Substitutions in a minibinder against a Pseudomonas PBECR2 nuclease fold domain-containing protein

Target sequence: MSTATPALSTAAPAPRISEEKGQPTWVDAGLQDLRTLEREYRSPAIDEIPHAASHEEAIEAVASYLGFKDASEISLSVDTPLGMVLIRRDSIYHIVEKRQDARERYVGLAMNTLTNPYEVWKVAFTNNTHRLAYIGVYESKRQMLVSVTMENGRMLWNFMHCDAKALNRHRHGELLYRRHPEALVPGKEKAA

Starting binder sequence: QTRLEYLTDMANFVLFEYREAGGSLDVSKWEDEDFQKLGLKFVQDMDAGYTFEEFYKYIDSLN

This is the structural model for those sequences.
Amino acid sequence: MSTATPALSTAAPAPRISEEKGQPTWVDAGLQDLRTLEREYRSPAIDEIPHAASHEEAIEAVASYLGFKDASEISLSVDTPLGMVLIRRDSIYHIVEKRQDARERYVGLAMNTLTNPYEVWKVAFTNNTHRLAYIGVYESKRQMLVSVTMENGRMLWNFMHCDAKALNRHRHGELLYRRHPEALVPGKEKAA
Amino acid sequence: QTRLEYLTDMANFVLFEYREAGGSLDVSKWEDEDFQKLGLKFVQDMDAGYTFEEFYKYIDSLN
């Protein structure tokens, strides 16, 4: 009797997905390095909300901030420069599930970045998908990346605070939106 | 923002990127100093010209 060889769980891991290499960058487009962006082009700083004591409290704090009225409200409409989008309550779980970074504190930056981004880039990924990178620059040390993916007709979003150097890395692909379309700076800026 | 806060932010950022790329690392027993060390190494390696893919191999080695 032949038995099927069990699928070895220790075989090569699933292929890693990543941003496609060689996509045109903010440097190629003649845009300014975010590290040296003048204050007049930055959004005002937005206060943190408190660090939540638990995953459940973090979900509720974020949902309340975004305007969800109660647990039965599945989605909210948000007006963005690229049109209306539906943000889903069940996306909050994944944003705040890792408690060590306490990302709920920066939901104000995330919401503002979605509705009033400095730039939006369409970034190609190695699994034949793309993500929209909403770029948020502020009068603060922390800046904001909001990532939007459409999966099977369903919008998924995520966000992460970072510095301007890290944020520059996400400024590649197809530039879909600029808040200040007339503000190109002649010459090259040093890449982040 | 203090230097230690910055390094922690950088650690959390690169762990976010690593997870988005399909990586998994159990940090449940990590102390603040472990995150600060990861953040410092990330900043130093990026300054030295390493790619994210090359840095992810270092994170893989921590498993």

All structures and outcomes here are computational predictions, and none has been tested experimentally.

Per the model, F13L with E20D probably impairs recognition of the target severely. Both sit in the binder's first helix. Phe13 lies against the target's Cys162 and Ala166, whereas leucine reaches only Cys162. Asp20 keeps the salt bridge to target Arg131 but loses the hydrogen bond to target Asn158, and the binder's Tyr6 and Met10 let go of target Asp163. Either shortened side chain could be responsible.

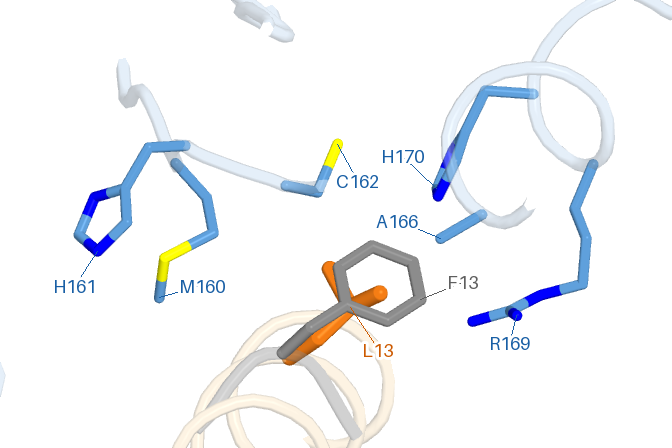
F13L near target Cys162 and Ala166, with the old side chain in gray, the new one in orange and target residues in blue. The close-ups each come from a single predicted structure, whose polar contacts are dashed; the text goes by what most predictions agree on, which may be fewer bonds.

In the presence of E5D and V27F, predicted binding appears diminished. Binder position 5, in the first helix, has no persistent target contact as either acid. In the following loop, Val27 grazes target Gln100, and phenylalanine finds no lasting partner. These contacts do little to explain the decline.

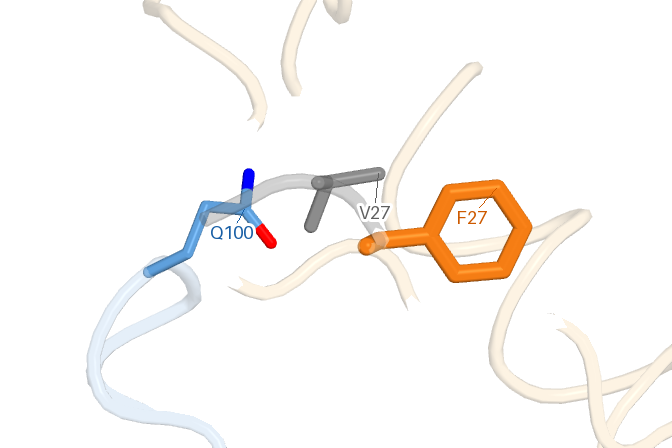
V27F beside target Gln100.

Per the model, N12E with F52W probably lowers affinity sharply. The binder shifts on the target. Position 12 leaves target Asp101 and, as glutamate, pairs with Arg169 but also comes close to the like charge of Asp163. Position 52, in the binder's third helix, moves from target Arg169 to Lys98 and Gln100. The new salt bridge apparently cannot compensate for the disturbed pose.

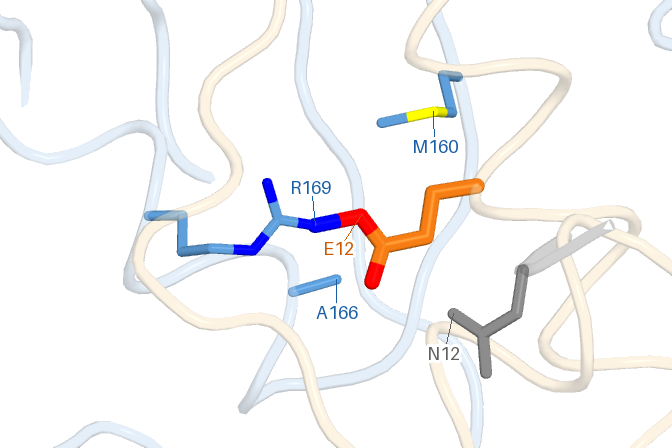
N12E with target Met160, Ala166 and Arg169, the old binder superposed on the new pose.

The model suggests that F16W with E20V greatly weakens recognition, and it cannot place this design reliably. In the parent sequence, Phe16 rests on the target's Arg103, Asn158 and Met160. Tryptophan may be too bulky there, while valine cannot reproduce the polar bonds of the binder's Glu20.

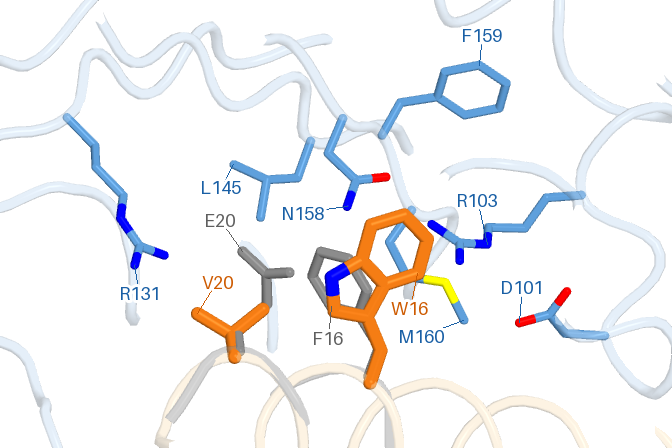
F16W and E20V superposed on the earlier pose, with target Arg103, Arg131, Asn158 and Met160.

With E5R, predicted binding appears greatly diminished, and no dependable pose emerges. The binder's Glu5 has no stable target contact, so no broken bond explains this. Charge reversal may matter, since one helical turn away the binder's Asp9 pairs with target Arg142, which another arginine could repel.

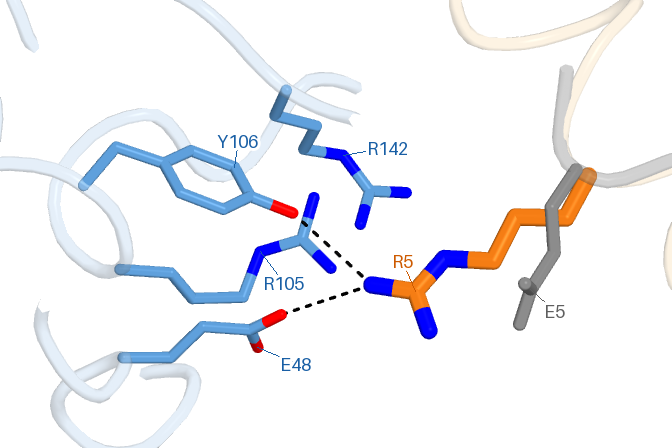
E5R with target Glu48, Arg105, Tyr106 and Arg142.

Per the model, F13Y with E20Q probably lowers affinity substantially, again leaving the pose uncertain. Tyrosine adds a hydroxyl to the ring that meets target Cys162 and Ala166, and glutamine removes the charge that pairs with target Arg131. This design alone cannot separate the two effects.

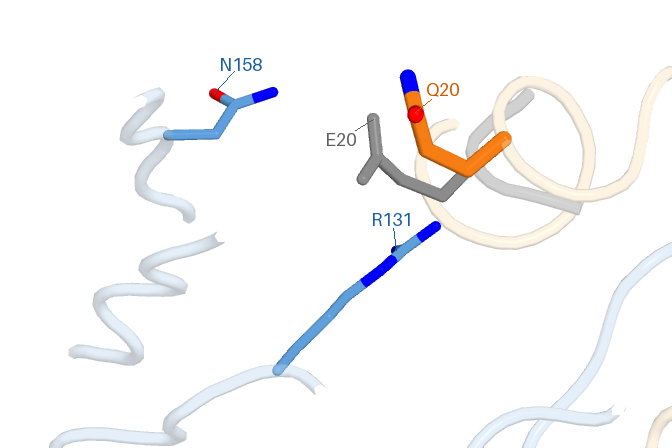
E20Q superposed on the earlier pose, beside target Arg131 and Asn158.

The model indicates that M10Q with E20Q probably enhances recognition. Met10 merely rests against target Asp163, whereas Gln10 hydrogen bonds to it, a more natural match for a carboxylate, although the binder's Tyr6 loses its hold on that residue. Gln20 gives up the salt bridge and the Asn158 bond for a backbone hydrogen bond with target Arg131. Glutamine is thus acceptable here, casting suspicion on Tyr13 in the previous design. Both substitutions enter the parent sequence.

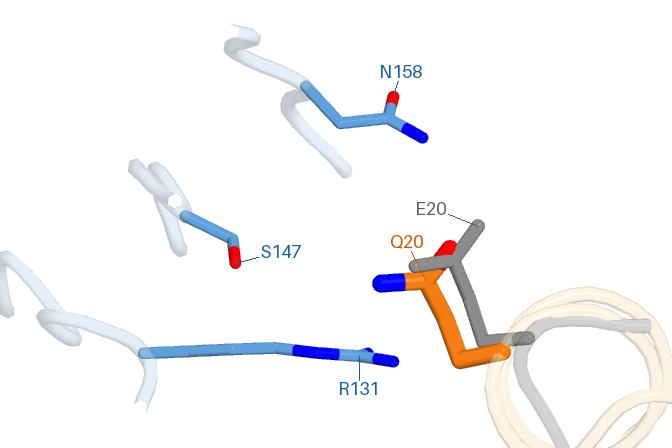
E20Q with target Arg131, Ser147 and Asn158.

In the presence of R19T and A21H, modelled binding appears enhanced. The binder's Arg19 lies against target Lys98, and threonine, which only brushes it, removes that pairing of positive charges. Ala21 touches target Arg16 and makes a backbone hydrogen bond with Ile17; histidine spreads along this target loop, contacting Arg16, Ser18 and Glu19 and hydrogen bonding to Glu19. The binder's Glu5 also picks up a salt bridge to target Arg142. Either substitution could supply the gain, and both are carried forward.

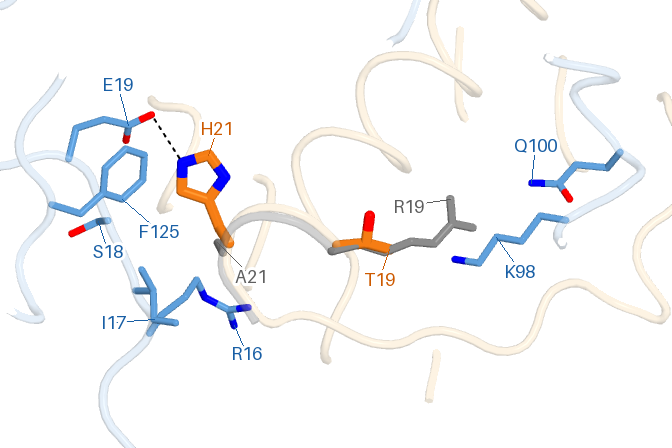
A21H and R19T with target Arg16, Ile17, Ser18, Glu19 and Lys98.

Per the model, H21I probably lowers affinity. Isoleucine sits against target Ile17 with a backbone hydrogen bond, but loses histidine's contacts with Arg16, Ser18 and Glu19. A branched, nonpolar side chain seems a poorer match for this largely polar loop, so His21 stays.

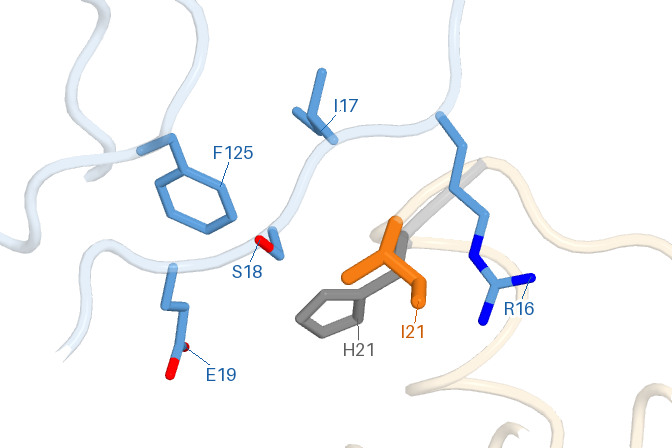
H21I beside target Arg16, Ile17, Ser18 and Glu19.

According to the model, F52L probably improves recognition. Leucine leans on target Arg169 just as phenylalanine does, and the differences lie elsewhere. The binder's Phe13 gains contacts with target Leu145, Met160 and His170, and its Glu17 is no longer close to the like charge of target Glu19. The smaller residue may let the first helix settle more snugly. Leu52 joins the parent sequence.

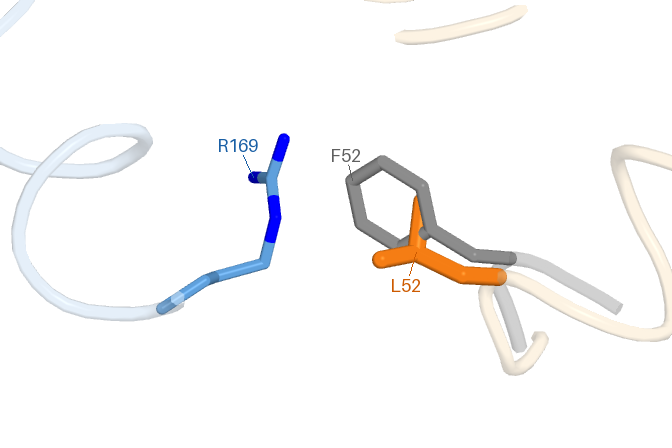
F52L beside target Arg169.

With F13V and E17D, predicted binding appears diminished. The binder's Phe13 now touches the target's Leu145, Met160, His161, Cys162, Ala166 and His170, and valine retains only Cys162. Asp17 preserves Glu17's salt bridge to target Arg169 and hydrogen bond to His170, though it no longer packs against that histidine. The vacated aromatic site is the likelier cause, but the substitutions are not tested separately.

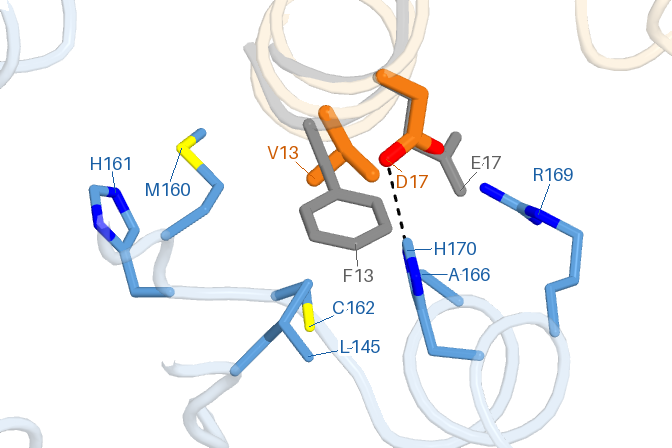
F13V and E17D with target Leu145, Met160, Cys162, Arg169 and His170.

Per the model, E17N with L25V probably lowers affinity sharply, and the binder has no reliable placement. Asparagine cannot form Glu17's salt bridge with target Arg169. The binder's loop residue Leu25 hardly meets target Lys98, so the lost charge is the more obvious suspect, although valine could also alter the loop.

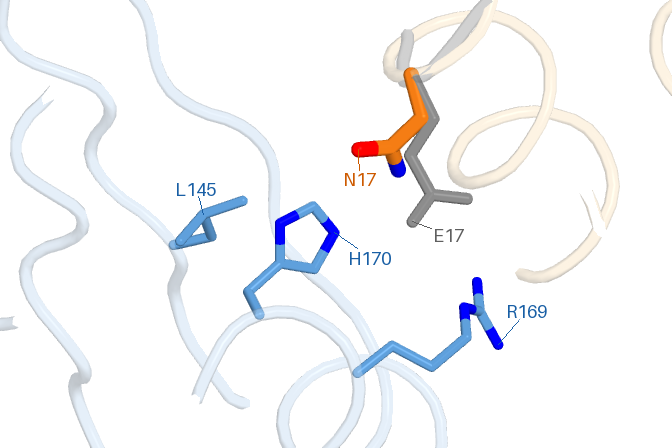
E17N superposed on the earlier pose, with target Leu145, Arg169 and His170.

The model suggests that D9S severely impairs recognition, leaving no trustworthy pose. The binder's Asp9 forms a salt bridge with target Arg142 and rests on His161. Serine is short and neutral, and presumably cannot maintain this anchor near the start of the first helix.

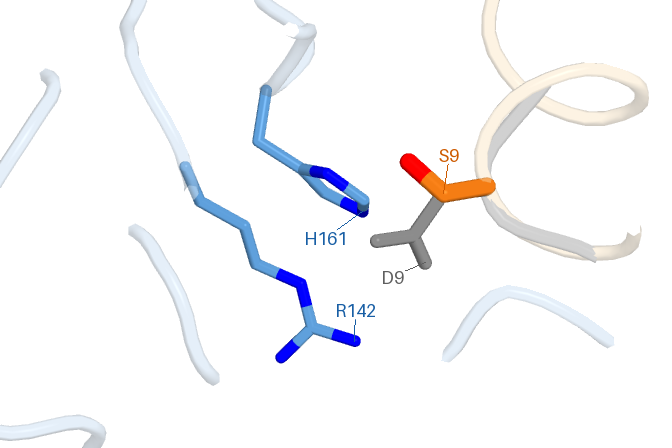
D9S superposed on the earlier pose, beside target Arg142 and His161.

In the presence of D9T, computed binding appears greatly diminished. Threonine makes no salt bridge and only skims target His161, while farther along the helix the binder's His21 releases target Glu19. Two hydroxyl side chains faring so poorly suggests that position 9 needs its negative charge.

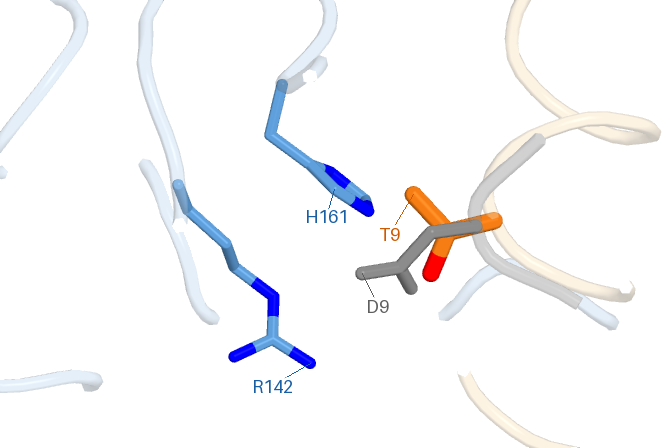
D9T beside target Arg142 and His161.

Per the model, Q20K with D47M probably lowers affinity considerably, and the pose becomes uncertain. In the parent sequence, Gln20 hydrogen bonds with target Arg131 and Ser147, and lysine would bring a positive charge toward that arginine. Methionine removes the salt bridge between Asp47, in the binder's second helix, and target Lys165. Both are plausible electrostatic penalties.

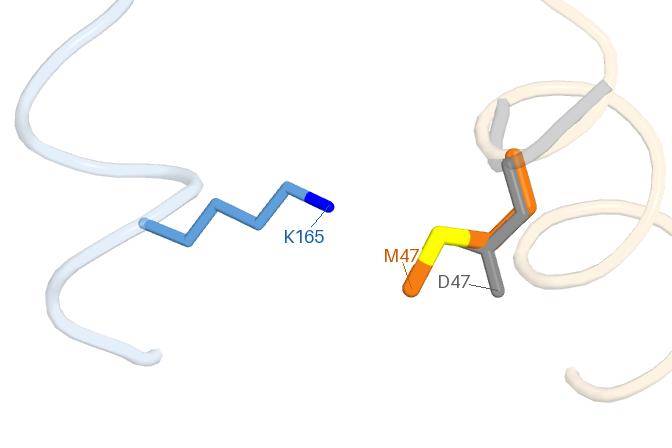
D47M superposed on the earlier pose, beside target Lys165.

The model indicates that Q20E with H21A probably leaves recognition intact. Both restore starting residues. Glu20 regains its salt bridge to target Arg131 and its hydrogen bond to Asn158 while keeping the Ser147 bond. Ala21 only grazes the target's Pro15, Arg16 and Ile17. The gain and loss may cancel, or the earlier improvements may owe more to M10Q and R19T. The parent sequence is retained.

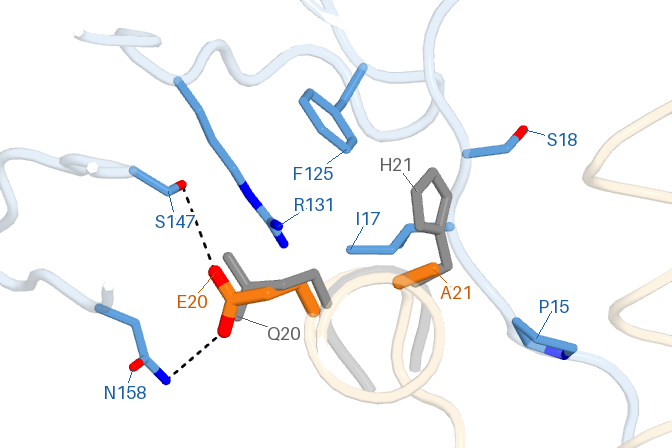
H21A and Q20E with target Pro15, Ile17, Arg131, Ser147 and Asn158.

The best design overall carries M10Q, R19T, E20Q, A21H and F52L. It is predicted to bind far better than the starting binder, with a confidently modelled interface.

Its sequence is: QTRLEYLTDQANFVLFEYTQHGGSLDVSKWEDEDFQKLGLKFVQDMDAGYTLEEFYKYIDSLN

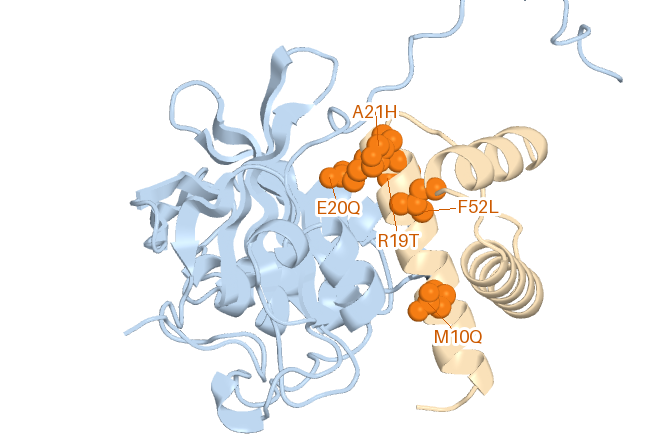
The final complex, with the target in pale blue, the binder in pale orange and side chains that differ from the start as orange spheres.

For this target, the predictions favor a first helix that carries most of the interface, with phenylalanines at binder positions 13 and 16 against the surface around target Met160. They favor acids facing the target's basic residues: Asp9 for Arg142, Glu17 for Arg169 and, less certainly, Asp47 for Lys165. Glutamine suits binder position 10 opposite target Asp163, and position 20 accepts glutamine or glutamate beside target Arg131. Histidine at 21, or alanine when paired with Glu20, fits the target loop around Ile17. Threonine at 19 is part of the best design, and leucine is preferred to phenylalanine at 52.

The predictions argue against neutralizing Asp9, placing arginine at binder position 5 or putting isoleucine at 21. With the caveat that they were only tried in pairs, replacements of Phe13 or Phe16, loss of the acid at 17 or 47, lysine at 20 and tryptophan at 52 also look best avoided.